Design review of a minibinder against a RelE/ParE family toxin

The target, a type II toxin-antitoxin system RelE/ParE family toxin from Trichonephila, possibly one domain of it: MYTIVYAKTARDIFSNLCGRQKDHLELTKEKLVEDPYRHSKPLKGKDHKGVRSARFGRHRILLRVDQEMSQVTIVGGDDRGRVYLH

The 93-residue starting binder: MKNFTKDQKVLYNRMSAYIEILKEEGKTRKELKKEFKKDPRESIRRAYVAVMKSNGINPDRFKKQFEKMLDKQSDEELKEIIDEGLKKVFGPQ

Here is the predicted structure of the unmutated complex.
């Protein structure tokens, strides 16, 4: 079981989601609490080392996992196929 | 912190995140230490609920797993988790 926190620079990245998109985000976060490695994939590219993505609809949660501390840090998000690290 | 089990690290991370929220609301280290000392176990429950809600997760979703994890900890272990959380957010005493 993992603890999910937001990086301070990423706190508001999903504030504009509608009700259904927000529900999908919350369900995806539940999966990340259980097993972030099973429910995310490494983000490709040399500038994204250690960053993983989890999909909900057409959006992505960008995250780092600290397995030793059992913590997931949300570091960014994606809308419409673009990826922004914060 | 090096002595924490994996379960204790989860509890510590949630407690630390909760303390950060309360610090941002204007609570002091002294106020929080006094409040948490009254009931360390309930304080860890409040941290669980606050962090789950901050992520939009219904606390009931993982409540059984959380309570099983919490029930394994002694009151002294919970006091240490809280003290380490206060130290992380406010700095060494």
């Amino acid at each position: 079981m993992y603890t999910i926190v937001y990086a301070k620079t990423a706190r508001d990245i999903f504030s504009n989601l509608c009700g259904r998109q927000k529900d999908h985000l919350e369900l995806t976060k539940e999966k990340l609490v259980e097993d972030p490695y099973r429910h995310s994939k490494p983000l490709k590219g040399k500038d994204h080392k250690g960053v993983r993505s989890a999909r909900f609809g057409r959006h992505r949660i960008l995250l780092r996992v600290d397995q030793e501390m059992s913590q997931v840090t949300i570091v960014g998000g994606d809308d419409r196929g673009r990826v922004y690290l914060h | 912190m090096k002595n924490f089990t994996k379960d204790q690290k989860v509890l510590y991370n949630r407690m630390s995140a909760y303390i950060e929220i309360l610090k941002e609301e204007g609570k002091t280290r002294k106020e929080l230490k006094k409040e948490f000392k009254k009931d360390p176990r309930e304080s860890i429950r409040r941290a669980y609920v606050a962090v789950m809600k901050s992520n939009g997760i219904n606390p009931d979703r993982f409540k059984k797993q959380f309570e099983k994890m919490l029930d394994k900890q002694s009151d002294e272990e919970l006091k240490e988790i809280i003290d380490e959380g206060l130290k992380k957010v406010f700095g060494p005493q």

The site comprised the target's N-terminal Met1, strand residues Thr3 to Tyr6, a helical face from Glu26 to Glu34, Arg11, and the stretch from Gln67 to Gln71. The binder faced it with helices 1, 3 and 4 and a loop. All structures and binding effects were predictions from evaluating modelled interfaces, not measurements.

Mutations below are in the binder, and the parent is the best design at that point.

1. Gly56, a loop residue that grazed target Glu26, was changed to His. Predicted affinity was lower. His56 rested against Glu26, but this turn out of helix 3 may have needed glycine's backbone freedom more than added contact.

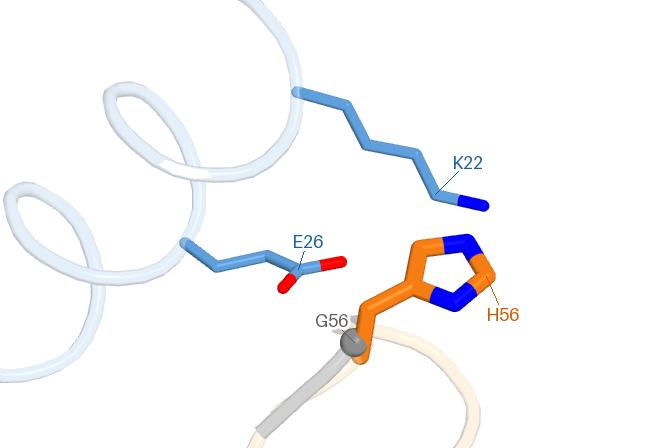
Gly56 to His near target Lys22 and Glu26, with the old side chain gray, the new one orange and target residues blue. These views use one predicted model apiece and draw its polar contacts as dashes; the discussion ignores those that don't recur across predictions.

2. Phe66 in helix 4, in marginal contact with target Met1, became His. The mutation was predicted to be tolerated, and the parent stayed. His66 remained just as peripheral, although binder Met69 left target Met1 and binder Val10 lost a backbone hydrogen bond to target Thr3.

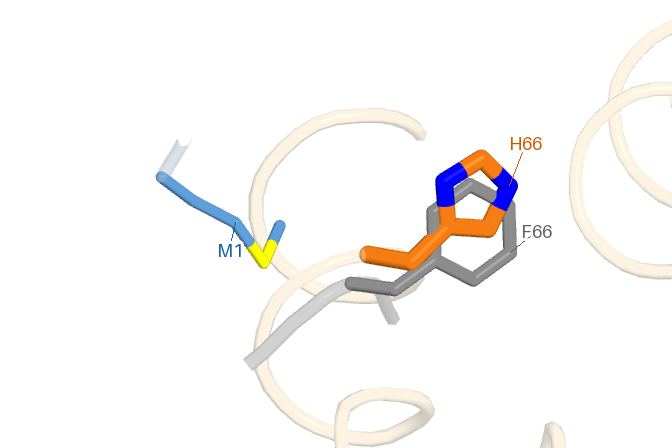
Phe66 to His beside target Met1.

3. Arg61 to Pro and Phe62 to Asp altered helix 4. The arginine had formed salt bridges with target Glu30 and Glu34, while the phenylalanine lay against target Met1, Glu30, Val33 and Glu34. The pair was predicted to be severely damaging, and no reliable binding mode emerged. Proline could have distorted the helix, and aspartate would have faced like charges.

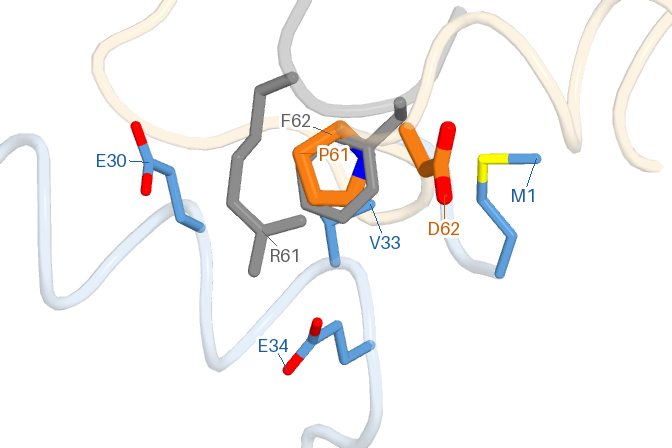
Arg61 to Pro and Phe62 to Asp, overlaid on the parent's pose, with target Met1, Glu30, Val33 and Glu34.

4. Tyr12 to Phe removed a hydroxyl from a helix 1 ring resting on target Met69. Predicted affinity was essentially unchanged, so the parent was kept. Phe12 made the same contact, suggesting that the hydroxyl was dispensable.

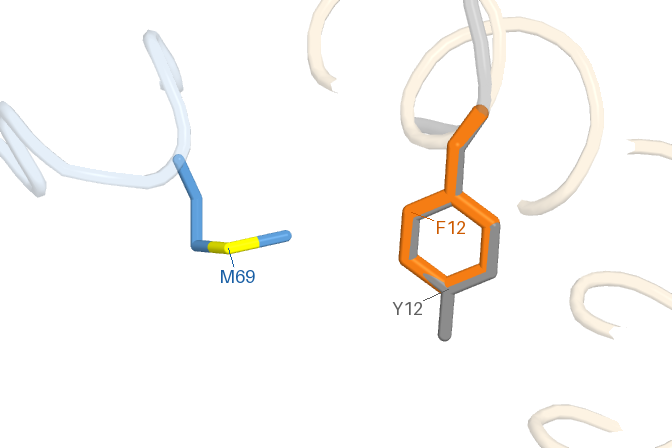
Tyr12 to Phe beside target Met69.

5. This mutant combined Ala17 to Leu in helix 1 with Gln65 to Glu in helix 4. Ala17 had scarcely reached target Val5, and Gln65 had leaned on target Met1. The combination was predicted to be advantageous and became the parent. Leu17 packed against Val5 and Glu65 stayed on Met1, while binder Val10 and Asn13 lost contacts with target Thr3 and Gln71, respectively. Fuller hydrophobic packing was a plausible cause, but neither mutation was tested alone.

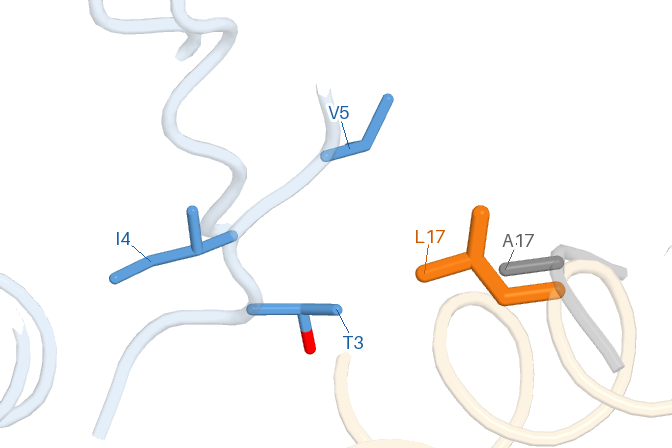
Ala17 to Leu near target Thr3, Ile4 and Val5.

6. Ile21 to Leu in helix 1 and Asp71 to Glu in helix 4 changed residues with no persistent target contact. Both were predicted to be tolerated together, but were not adopted. The replacements preserved the chemistry and also stayed off the interface.

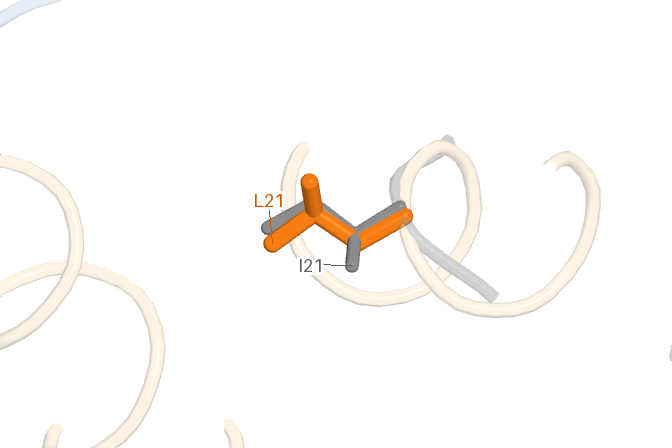
Ile21 to Leu, with no target residue close enough to show.

7. Asp39 to Asn, in a loop, came with Ser43 to Ala in helix 3, both away from the interface. Predicted affinity hardly moved, and the parent stood. Neither new side chain engaged the target.

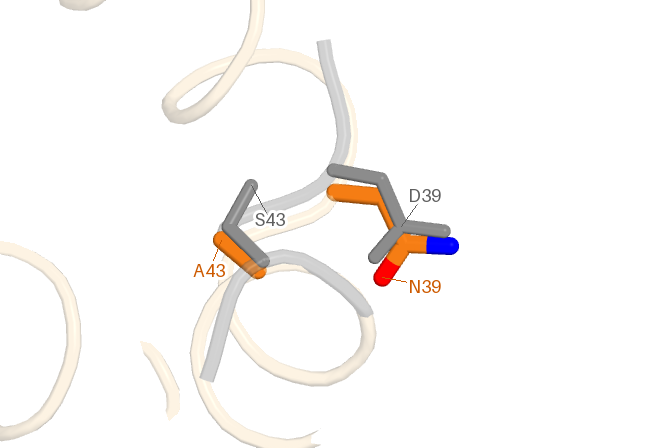
Asp39 to Asn and Ser43 to Ala, with no target residue nearby.

8. Gly56, at the edge of target Glu26, became Lys, and Arg61, salt-bridged to target Glu30, became Asn. The pair was expected to hurt. Lys56 lay against Glu26 without forming a salt bridge, and Asn61 offered Glu30 only a hydrogen bond. Losing the glycine, the charge pair or both may have outweighed new hydrogen bonds from helix 1 to target Thr3 and Gln71.

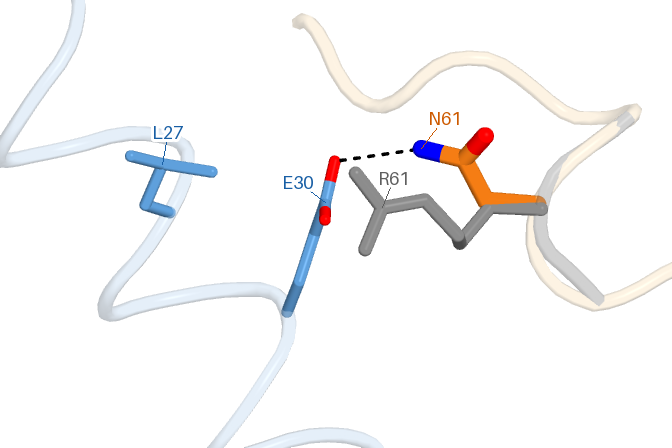
Arg61 to Asn near target Leu27 and Glu30.

9. Asn55 to Asp was paired with Glu65 to Leu. Asn55, in helix 3, had hydrogen-bonded to target Lys29 and the backbone of target Ile4, and Glu65 had touched target Met1. Predicted affinity was much lower, and the mutant could not be placed with confidence. Aspartate cannot donate a side-chain hydrogen bond as asparagine can, which may have mattered, though Leu65 could also have contributed.

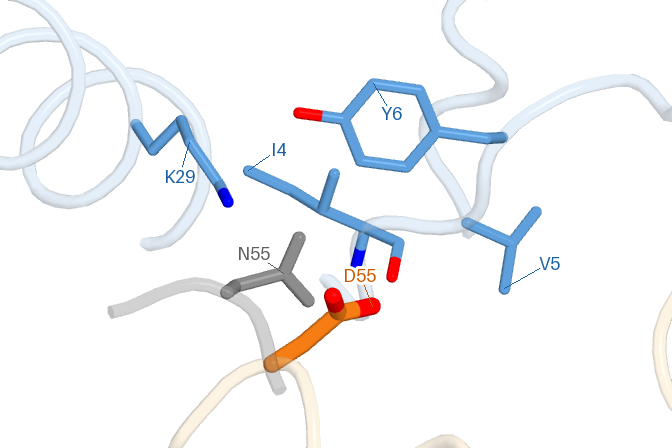
Asn55 to Asp near target Ile4, Val5, Tyr6 and Lys29.

10. Arg61 to Tyr and Phe62 to Met replaced the salt bridge to target Glu30 and the ring covering target Met1, Glu30 and Val33. This was expected to hurt badly. The pose became uncertain, suggesting that bulk and hydrophobicity could not stand in for the original charge and shape.

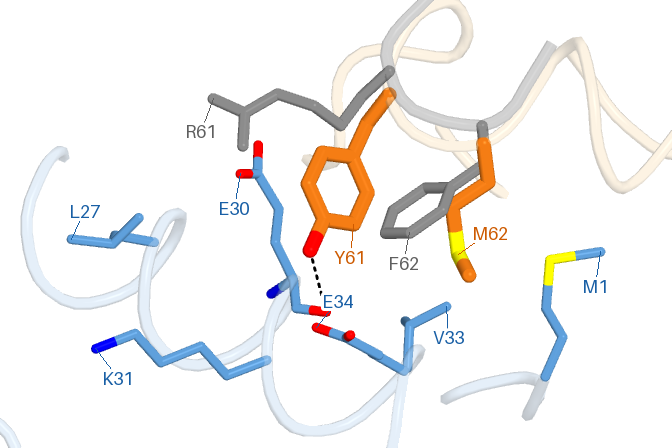
Arg61 to Tyr and Phe62 to Met near target Met1, Glu30, Val33 and Glu34.

11. Tyr12, on target Met69, became Phe, while Phe62, on target Met1, Glu30 and Val33, became Gln. The mutant was predicted to be highly damaging and had no dependable pose. Because Phe12 alone had been neutral in an earlier parent, losing the ring at position 62 was the likely cause.

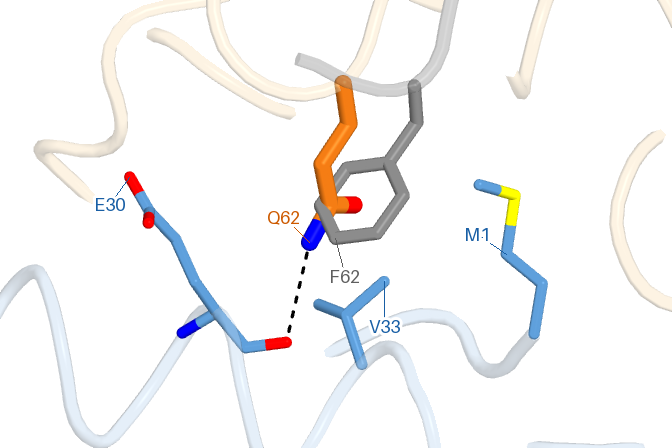
Phe62 to Gln near target Met1, Glu30 and Val33.

12. Glu25 to Lys reversed a helix 1 charge that made no lasting target contact. The reversal was predicted to be tolerated and was not carried forward. Lys25 found no target partner either.

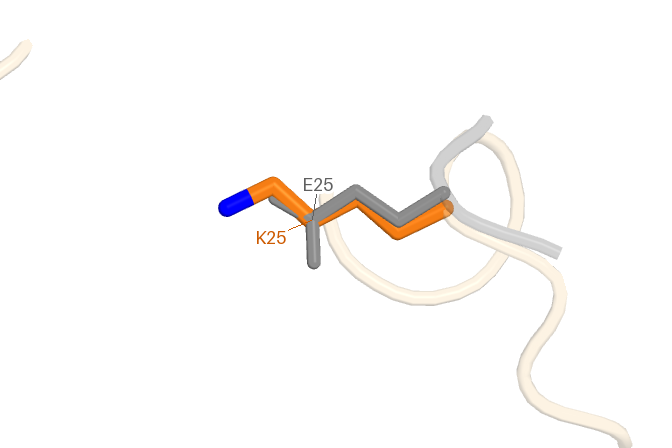
Glu25 to Lys, with no target residue within drawing range.

13. Phe66 to Trp and Met69 to Phe enlarged helix 4 residues that had, respectively, brushed and packed against target Met1. Predicted affinity was far lower. Trp66 now pressed on Met1, Phe69 lost contact, and binder Arg14 bonded to the backbone of target Tyr2. Crowding was a possible cause, since mutant 2 had lost binder Met69's contact without penalty.

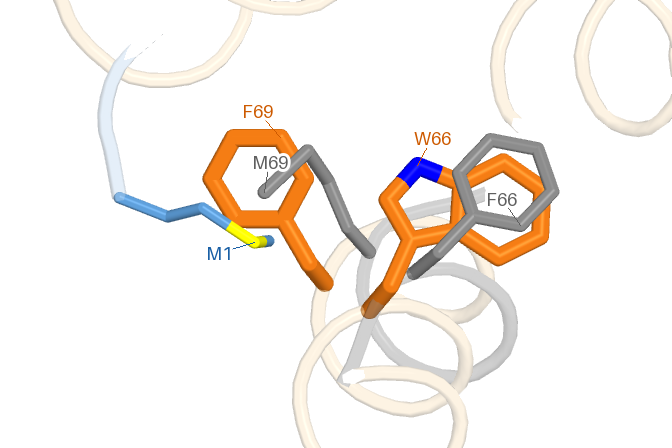
Phe66 to Trp and Met69 to Phe around target Met1.

14. Lys9 to Glu accompanied Phe62 to Gln. Lys9, in helix 1, had paired with target Glu68 and touched target Met69, and Phe62 had covered the patch around target Val33. The mutations were predicted to be very damaging, leaving the binding mode unresolved. Glu9 might have repelled Glu68, but Gln62, shared with mutant 11, could have been enough.

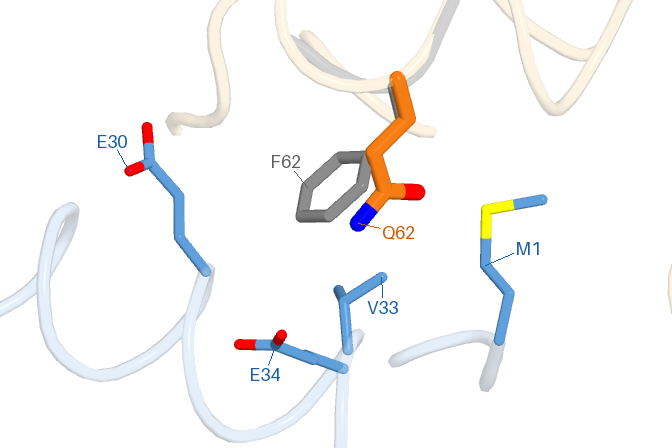
Phe62 to Gln, superimposed on the parent's pose, with target Met1, Glu30, Val33 and Glu34.

15. Leu17, packed against target Val5, became Asn, and Arg61, paired with target Glu30, became Val. Predicted affinity was sharply lower, with no trustworthy pose. The mutant gave up both a hydrophobic partner and a complementary charge, and their costs could not be separated.

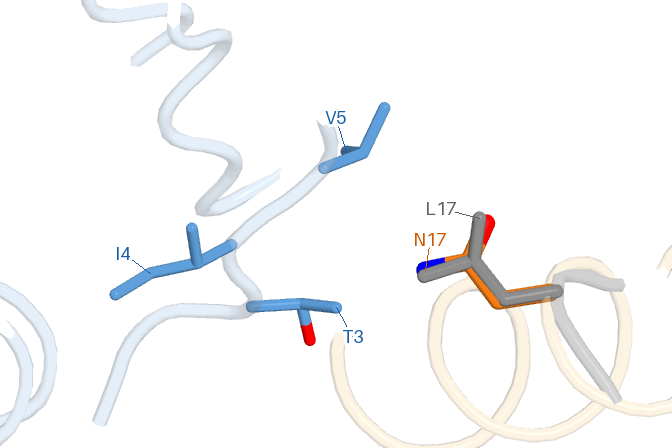
Leu17 to Asn, placed on the parent's pose, with target Thr3, Ile4 and Val5.

16. Arg14 in helix 1, lying against target Met1 and Thr3, was changed to Leu. This was expected to help greatly, and the mutant became the parent. Leu14 kept only the Thr3 contact, but binder Val10 and Tyr48 now reached target Met1, and binder Asn13 hydrogen-bonded to Thr3. Binder Lys9 and Asn55 lost packing against target Glu68 and Ile4, respectively. Replacing a long, charged side chain with a compact nonpolar one probably let its neighbors close around the target's N-terminus.

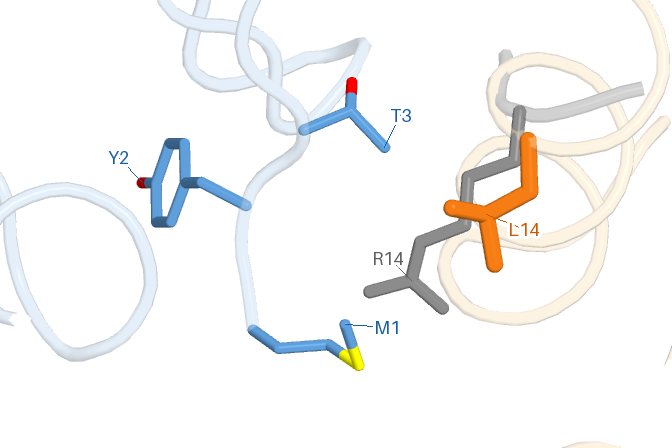
Arg14 to Leu near target Met1, Tyr2 and Thr3.

17. The binder's own Met1, in a loop touching target Met69, became Leu. Predicted affinity was about the same, and the parent was retained. Leu1 made no stable contact, so this terminal interaction probably contributed little.

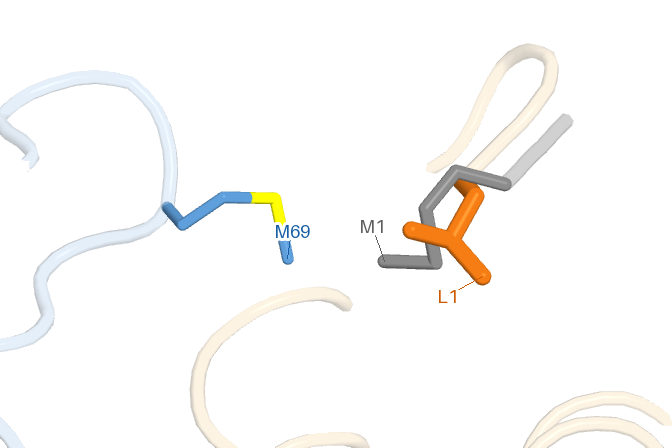
Binder Met1 to Leu near target Met69.

18. Lys9 to Arg was combined with Phe62 to Asn. Lys9 had held target Glu68 and Met69, and Phe62 had spanned target Met1, Glu30, Val33 and Glu34. The pair was predicted to be strongly damaging. Arg9 bonded to the Glu68 backbone without a salt bridge, while Asn62 touched Val33 and bonded to the Glu30 backbone. Binder Asn55 shifted its contacts, and binder Glu24 lost its salt bridge to target Arg11. The added backbone bonds apparently could not make up for the lost ring and charge pairs.

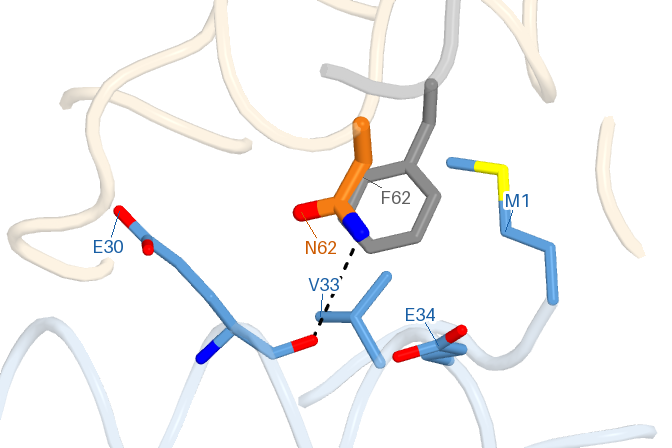
Phe62 to Asn near target Met1, Glu30, Val33 and Glu34.

Mutant 16 was the best design, carrying Arg14 to Leu, Ala17 to Leu and Gln65 to Glu. Its modelled interface was confident, and its predicted affinity was far higher than the starting binder's.

Its sequence: MKNFTKDQKVLYNLMSLYIEILKEEGKTRKELKKEFKKDPRESIRRAYVAVMKSNGINPDRFKKEFEKMLDKQSDEELKEIIDEGLKKVFGPQ

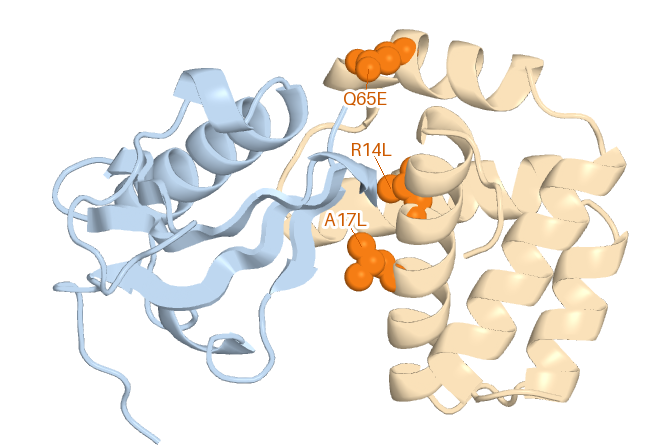
The final complex, with the target pale blue, the binder pale orange and side chains differing from the start as orange spheres.

The predictions favored nonpolar cover for the target's N-terminal strand. Binder Leu14 on target Thr3 gave the clearest gain, and binder Leu17 met target Val5. Binder Val10, Tyr48, Phe62, Glu65 and Met69 surrounded target Met1, with Glu65 also hydrogen-bonding to its backbone. Position 62 appeared to need its aromatic ring over target Met1 and Val33, since every replacement, always made alongside another mutation, was predicted to hurt badly.

Around that center, the models favored positive binder residues facing target acids: Arg61 at Glu30 and Glu34, and Lys9 at Glu68. Binder Glu24 paired with target Arg11, binder Asn13 and Asn55 supplied hydrogen bonds, and either Tyr or Phe at position 12 suited target Met69. The predictions argued against replacing binder Gly56, enlarging positions 66 and 69 together, or introducing acids at 9, 55 or 62, although the evidence on acids came only from double mutants.